Design review of a minibinder against bacterial thioredoxin-dependent peroxiredoxin

The target is a bacterial thioredoxin-dependent peroxiredoxin.

Target sequence: MALNVGDKAPAFSAKDANGNTVSLAGLSGKKFVIYFYPKDDTPGCTKEACSFRDNWGTYRAQGIEVYGVSRDDAASHQAFASKYELPFSLLVDTDGSLSRAFDVDGGGYAKRVTFIVGPDGTIEQVYTTVNTATHATDILETIGA

Starting binder sequence: MVLDITYREYKIMMAIVKELMEIADRNKGSKAGRRLLGHLYKMDDILVMTEHELKKNPAWLKQ

Computed backbone of the complex, before any changes:
Amino acid sequence: MALNVGDKAPAFSAKDANGNTVSLAGLSGKKFVIYFYPKDDTPGCTKEACSFRDNWGTYRAQGIEVYGVSRDDAASHQAFASKYELPFSLLVDTDGSLSRAFDVDGGGYAKRVTFIVGPDGTIEQVYTTVNTATHATDILETIGA
Amino acid sequence: MVLDITYREYKIMMAIVKELMEIADRNKGSKAGRRLLGHLYKMDDILVMTEHELKKNPAWLKQ
């Protein structure tokens, strides 16, 4: 069930590390990045998160929301975000329902895949090959920012 | 891919990936540095998959 550019993003509702609900319906009218990664606080996942952190001002200026997703629990996300001062939300997907909805479930972890979703819920870009050090800027270059 | 390694070997490999990523990041302006980063993030993914599968046997954590 591969998701392609032009498809509607699957409906979802998930909690961030602080218990706030984030849903596709709630993001209507907003462009957002939802990026899946295998595990908090590994070297690769840290580089990826820090890429978004280091470019956060540009994402905010363009009205682009950023959400990271892994199967780690809220406590793990809180520690990860605190350790690296991540300014964007990490969504809790412990049961894997979000990863399965986006077809990125790796059998106990989320595969490293990034989706750009437009204001009408349409998938505008899919990244299955990620350079974790440059990912946030690579996305901005692709969308012409 | 799941590697056939002990927990001690896993920890050593993760430490190596971390150190090499720091070096590669300082050199990301070059093709060589970017290639190394690409290899290292693949290794990070393999090690995460390996830990997930092998820790299903709790005795692995004592190896």
């Amino acid at each position: 069930m591969a998701l392609n550019v032009g498809d509607k993003a699957p409906a979802f509702s998930a909690k961030d590390a602080n218990g706030n609900t984030v849903s596709l319906a709630g993001l209507s009218g907003k462009k957002f990045v939802i990026y899946f990664y295998p595990k908090d606080d590994t070297p690769g996942c840290t580089k990826e998160a820090c890429s978004f952190r280091d470019n956060w001002g540009t994402y905010r200026a363009q009205g682009i929301e950023v959400y990271g997703v892994s199967r780690d629990d809220a406590a793990s996300h809180q520690a990860f975000a605190s350790k690296y001062e991540l300014p964007f939300s990490l969504l809790v997907d412990t049961d894997g329902s979000l990863s399965r909805a986006f077809d990125v479930d790796g059998g106990g972890y989320a595969k490293r895949v990034t989706f750009i979703v437009g204001p009408d819920g349409t998938i505008e870009q899919v990244y299955t090959t990620v350079n974790t050090a440059t990912h946030a800027t690579d996305i901005l270059e692709t969308i012409g920012a | 891919m799941v590697l056939d390694i002990t927990y001690r070997e896993y920890k050593i490999m993760m430490a190596i990936v971390k150190e090499l990523m720091e070096i590669a990041d300082r050199n990301k302006g070059s093709k060589a540095g970017r290639r190394l980063l690409g290899h290292l993030y693949k290794m990070d993914d393999i090690l995460v998959m390996t830990e997930h599968e092998l820790k299903k046997n709790p005795a692995w954590l004592k190896q």

All structures and outcomes here are computed predictions, and none has been tested by experiment.

1. M14F puts an aromatic ring in the binder's first helix, where Met14 rests against target Thr42 and Pro43. The change is predicted to decrease affinity relative to the starting design, which remains the incumbent. The variant cannot be placed reliably on the target, so its contacts are unknown. A rigid ring may fit this spot less well than flexible methionine.

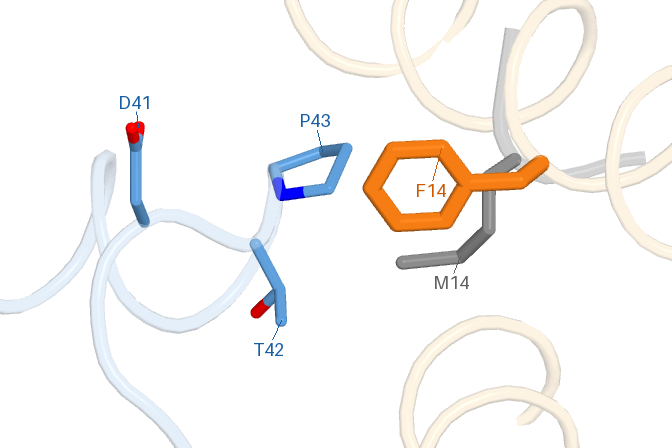
M14F overlaid on the earlier pose near target Asp41, Thr42 and Pro43, with the old side chain gray, the new one orange and target residues blue. Each close-up shows one of several predicted models, with close polar atoms joined by dashes; a bond that most other predictions lack is treated as absent in the text.

2. K55E reverses a charge in the binder's second helix, where Lys55 lies near the similarly positive target Lys39. Swapping it in is expected to leave a weaker binder, and the edit is dropped. No dependable binding arrangement emerges. Simple electrostatics would favor glutamate, so charge alone does not explain the result.

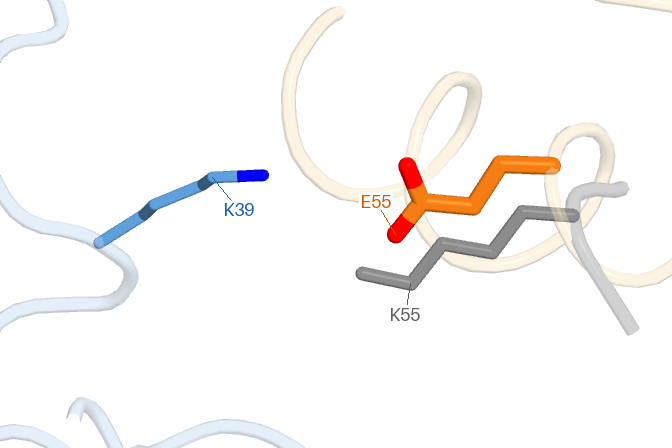
K55E beside target Lys39.

3. Y41K replaces Tyr41 in the binder's second helix, which lies against target Arg112, Val130 and Thr132. Compared with the incumbent, it is predicted to reduce affinity and is set aside. The variant's placement is uncertain, but a positive charge beside target Arg112 is plausibly repelled.

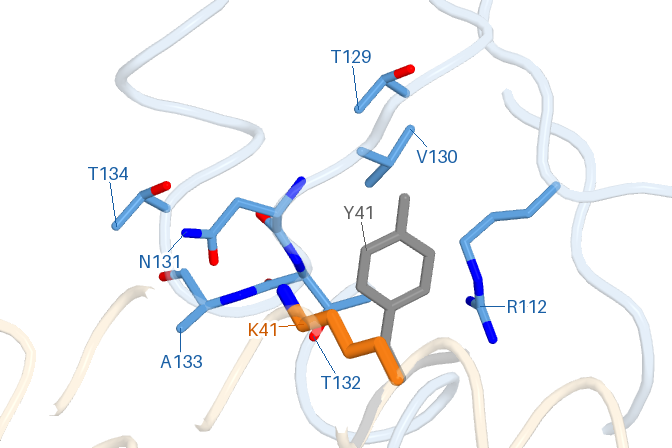
Y41K overlaid on the earlier pose near target Arg112, Val130 and Thr132.

4. Y41V exchanges the same tyrosine for a small, branched hydrophobic residue. The change greatly increases predicted affinity, and this design becomes the incumbent. Val41 touches target Arg112 and Thr132 but not Val130. Elsewhere, binder Glu22 gains a salt bridge to target Lys47, while binder Met21 leaves target Gly44. Removing the bulky ring may let both helices settle more favorably.

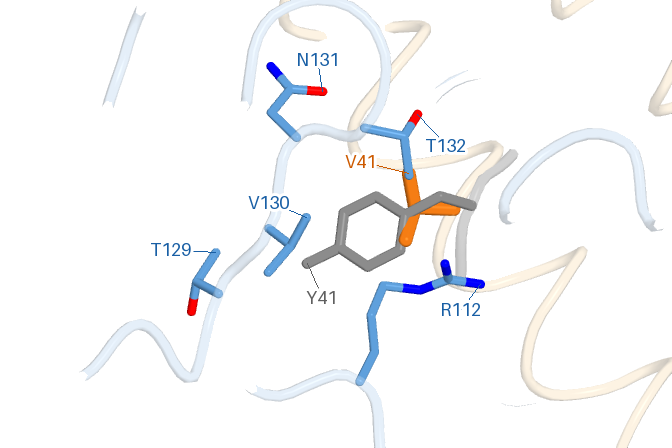
Y41V with target Arg112, Val130 and Thr132.

5. D44E lengthens Asp44 in the binder's second helix, which hydrogen bonds to target Thr42 and the Gly44 backbone and pairs with target Arg112. Swapping it in is expected to leave a much weaker binder, so aspartate stays. Glu44 keeps those polar links, but binder Met14 and Val17 lose target Pro43, and binder Glu22 loses target Lys47. The extra methylene probably preserves the local bonds at the cost of displacing the first helix.

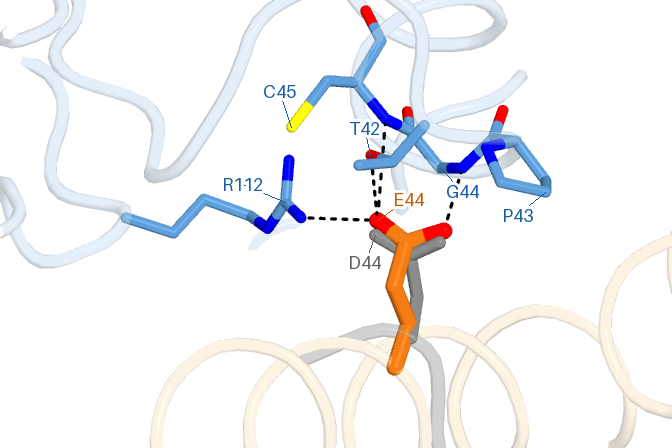
D44E with target Thr42, Pro43, Gly44 and Arg112.

6. E51N puts a shorter, neutral amide in the binder's second helix, where Glu51 lies against target Lys39 and forms a salt bridge with it. Compared with the incumbent, it is predicted to reduce affinity sharply and is discarded. No reliable complex is modelled. Losing both charge and reach may loosen this end of the interface.

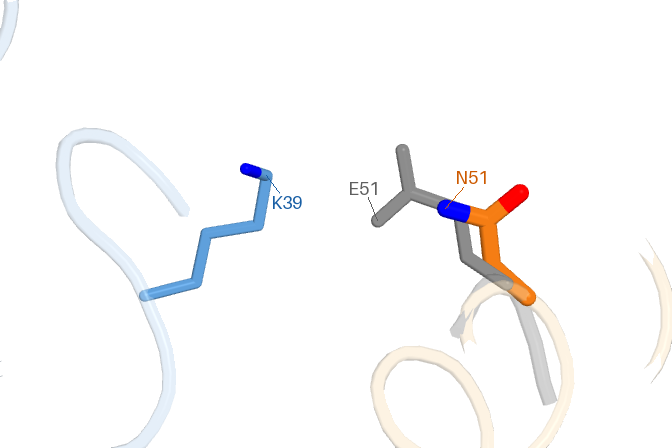
E51N beside target Lys39.

7. D25E extends Asp25 in the binder's first helix, which forms a salt bridge with target Lys47 and touches target Ala133. The change greatly decreases predicted affinity, and the incumbent stands. Glu25 keeps the same partners, and binder Met21 regains target Gly44. These contacts do not account for the loss.

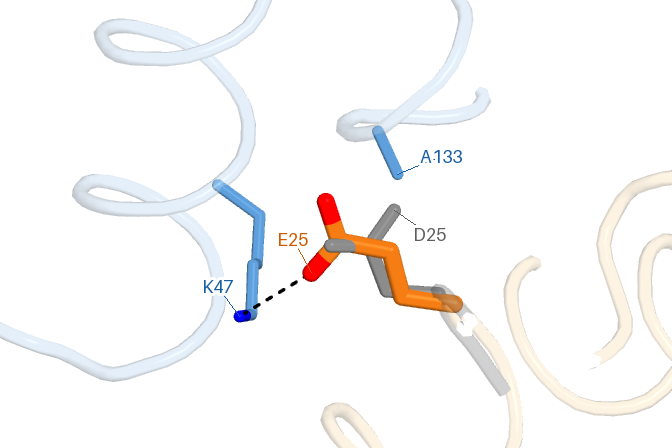
D25E with target Lys47 and Ala133.

8. D25G removes that same binder side chain from its place beside target Lys47 and Ala133. Swapping in glycine is expected to weaken binding, so Asp25 is retained. Gly25 makes no lasting contact, although binder Met21 again reaches target Gly44. The missing salt bridge and glycine's low helix propensity may both matter, but the glutamate result suggests that charge alone is insufficient here.

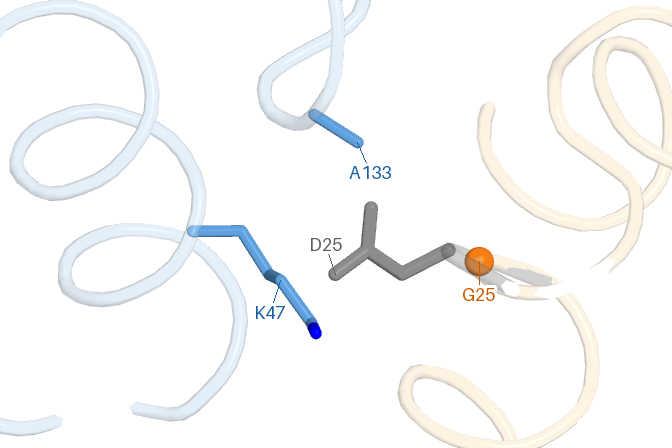
D25G with target Lys47 and Ala133.

9. V41I adds one carbon to binder Val41, which sits against target Arg112 and Thr132. Compared with the incumbent, it is predicted to reduce affinity, and valine stays. Ile41 keeps both partners and, like binder Met21, picks up target Gly44. However, binder Asp25 loses target Ala133 and the binder's loop residue Lys28 loses target Thr134. Even a little more bulk seems to shift the binder away from that patch.

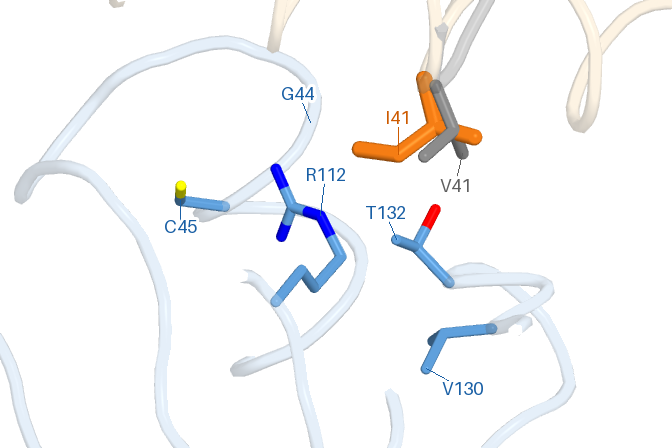
V41I with target Gly44, Arg112 and Thr132.

10. K18F places a ring in the binder's first helix, where Lys18 leans on target Pro43. The change decreases modelled affinity and is not kept. Phe18 still touches the proline and gains no other partner. Aromatic rings often stack well on proline, and the contacts offer no clear reason for this outcome.

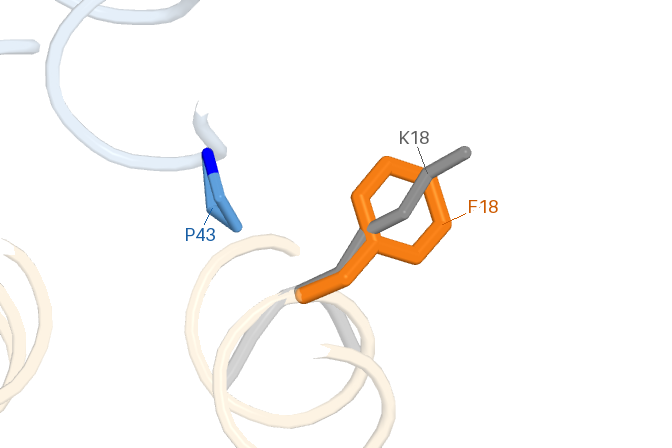
K18F beside target Pro43.

11. H52Y alters His52 in the binder's second helix, which hydrogen bonds to the backbone of target Gly107 and rests on target Gly108 and Tyr109. Swapping in tyrosine is expected to give a weaker binder, so histidine remains. Tyr52 touches all three residues but lacks the hydrogen bond. The smaller ring probably positions its donor better for this loop.

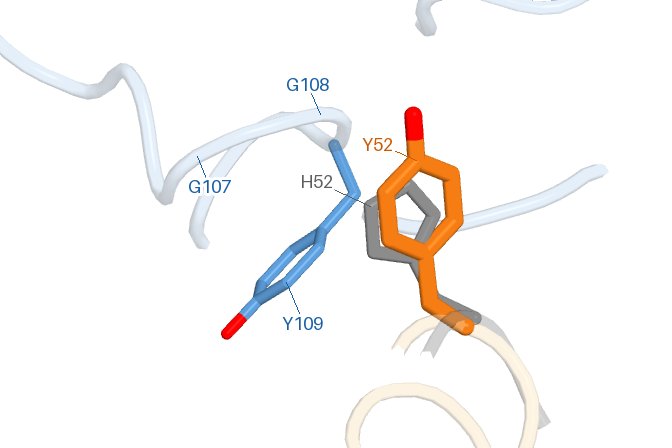
H52Y with target Gly107, Gly108 and Tyr109.

12. E51Q neutralizes binder Glu51, the salt-bridge partner of target Lys39, while keeping its length. Compared with the incumbent, it is predicted to reduce affinity and is dropped. Gln51 only grazes the lysine. Together with the larger loss for asparagine, this suggests that charge and length both contribute.

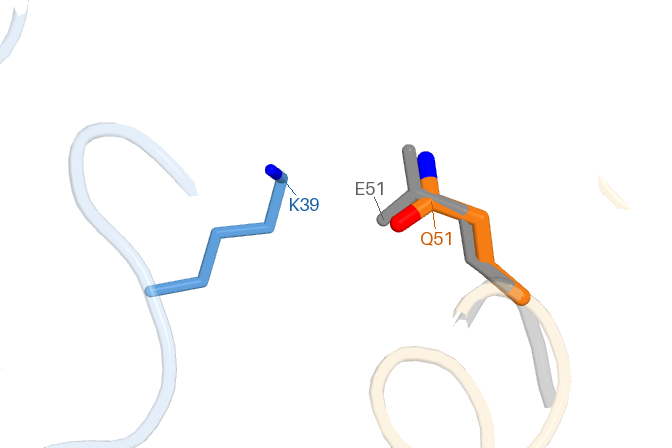
E51Q beside target Lys39.

13. E22D shortens Glu22 in the binder's first helix, which forms a salt bridge with target Lys47. The change increases predicted affinity, making Y41V+E22D the incumbent. Asp22 holds the same bridge, so no new contact explains the gain. A shorter side chain may give up less freedom on pairing with the lysine.

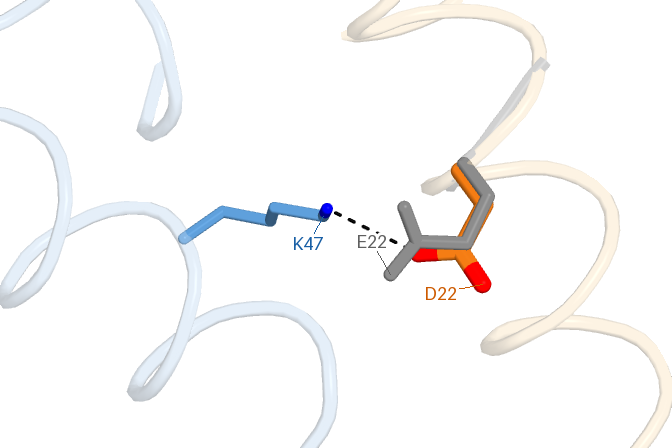
E22D beside target Lys47.

14. D44E is now applied to this incumbent, in which binder Asp44 touches target Pro43 as well as bonding to target Thr42, Gly44 and Arg112. Swapping it in is expected to weaken binding greatly, and it is discarded. Glu44 adds a hydrogen bond to the backbone of target Cys45, but binder Val17, Met21 and Val48 lose target Pro43, Lys47 and Thr42, respectively. As in trial 5, the longer acid appears to disturb the surrounding packing.

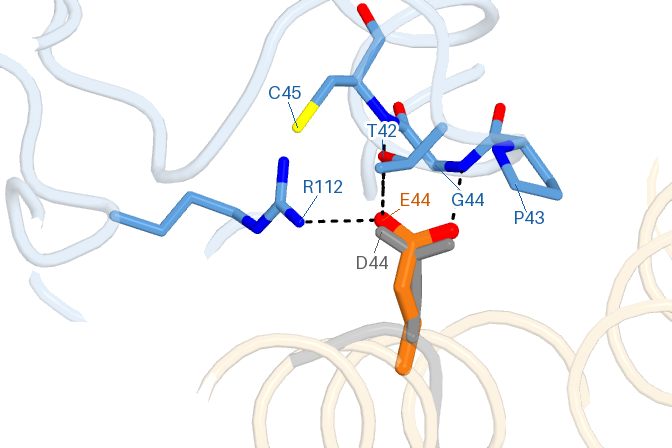
D44E with target Thr42, Pro43, Gly44, Cys45 and Arg112.

15. D22Y trades binder Asp22, paired with target Lys47, for a neutral aromatic residue. Compared with the incumbent, it is predicted to reduce affinity substantially, so aspartate stays. Tyr22 finds no stable partner, and binder Met21, Asp25 and Lys28 lose their packing against target Lys47, Ala133 and Thr134, respectively. The acid likely helps hold this whole stretch in place.

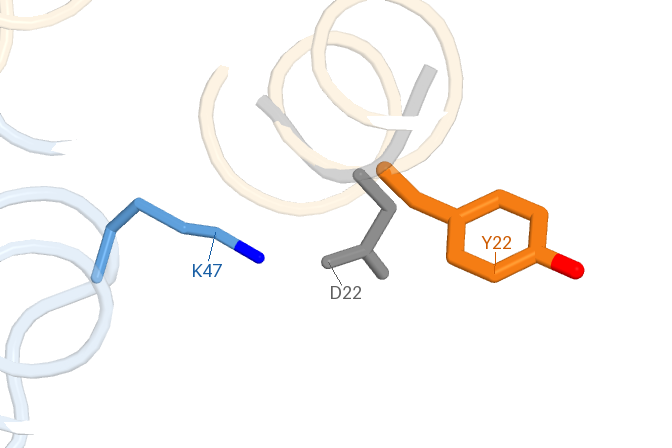
D22Y beside target Lys47.

16. V17L enlarges Val17 in the binder's first helix, which touches target Pro43. The change increases computed affinity, and Y41V+E22D+V17L becomes the incumbent. Leu17 meets the same proline, while binder Asp44 no longer does. Leucine's longer reach or greater helix propensity could be responsible, though the contacts alone do not settle it.

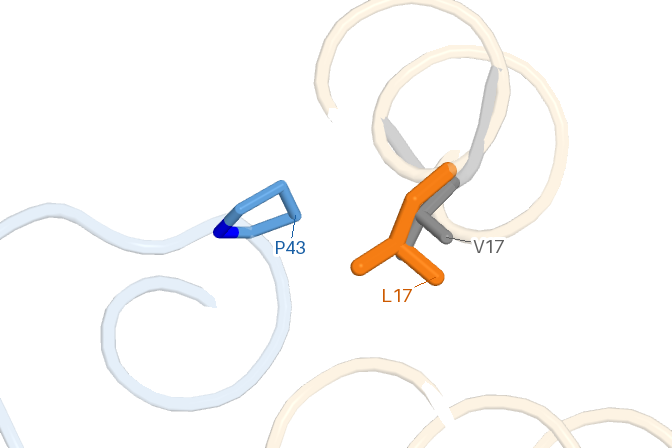
V17L beside target Pro43.

17. D45E lengthens Asp45 in the binder's second helix, which forms a salt bridge with target Arg112. Swapping it in is expected to leave a far weaker binder, and the incumbent stands. Glu45 keeps the bridge, and new hydrogen bonds join binder Lys28 to the target Ala133 backbone and the binder Gly38 backbone to target Asn131. Yet binder Val41 loses target Arg112 and binder Val48 loses target Lys39, suggesting a shift that the added bonds cannot repay.

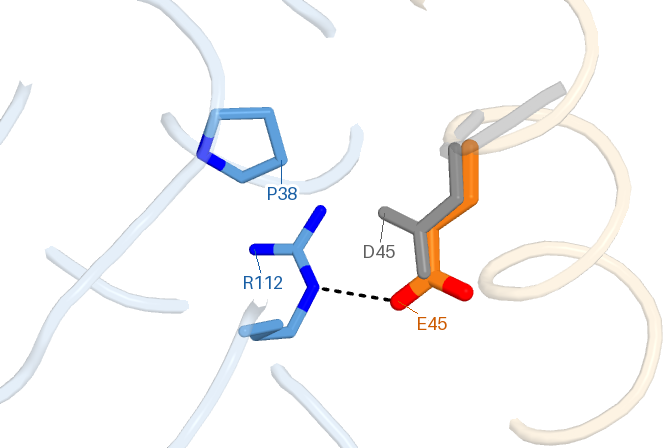
D45E with target Pro38 and Arg112.

18. K55R keeps the positive charge of binder Lys55, near target Lys39, but spreads it over a larger group. Compared with the incumbent, it is predicted to roughly preserve affinity and is not adopted. Arg55 has no persistent target contact, and binder Glu51 loses its salt bridge to target Lys39. Relief of repulsion may offset the lost attraction.

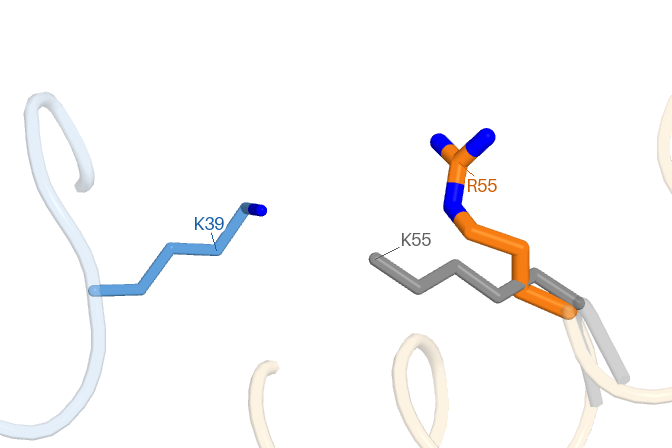
K55R beside target Lys39.

19. D45T replaces binder Asp45, paired with target Arg112, with a neutral, branched residue. The change greatly decreases predicted affinity and is not kept. Thr45 hardly reaches the arginine, while the binder Gly38 backbone again bonds to target Asn131. Taken with D45E, this suggests that the position needs both aspartate's charge and its short length.

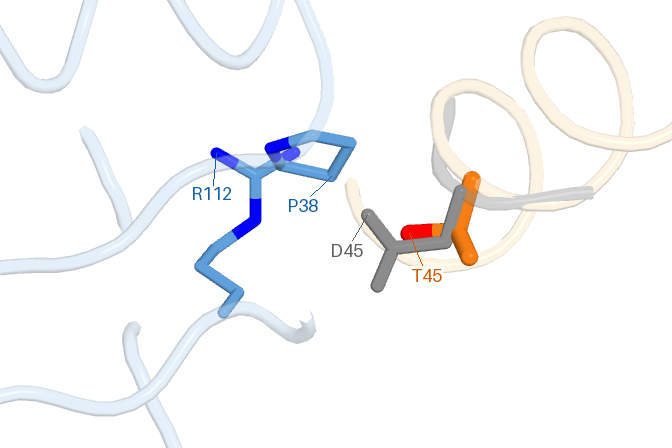
D45T with target Pro38 and Arg112.

The best design overall is Y41V+E22D+V17L. It is predicted to bind far more strongly than the starting design, and its interface is modelled with confidence.

Final binder sequence: MVLDITYREYKIMMAILKELMDIADRNKGSKAGRRLLGHLVKMDDILVMTEHELKKNPAWLKQ

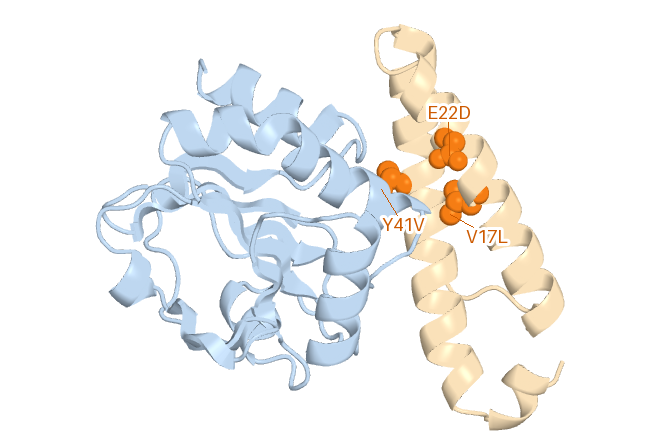
The final complex, with the target pale blue, the binder pale orange and the side chains of Y41V+E22D+V17L as orange spheres.

The predictions favor a binder that surrounds target Thr42 and Pro43 with nonaromatic side chains. Binder Met14, Leu17, Lys18, Met21 and Val48 provide this packing, with leucine preferred to valine at 17 and phenylalanine disfavored at 14 and 18. Beside target Arg112 and Thr132, binder position 41 does best with small, hydrophobic valine, ahead of isoleucine, tyrosine and lysine.

They also favor acids of the right length facing the target's positive residues: binder Asp22 and Asp25 at target Lys47, binder Asp44 and Asp45 at target Arg112, and binder Glu51 at target Lys39. Binder His52 suits the target loop at Gly107, where it offers a hydrogen bond to the backbone.

On this evidence, the edits to avoid are lengthening those aspartates, neutralizing the acids at binder positions 22, 25, 45 or 51, and placing tyrosine at 52. A further acid at 55 is also disfavored, though it is tested only in the starting design. Throughout, keeping both helices well seated appears to matter more to predicted affinity than adding an isolated contact.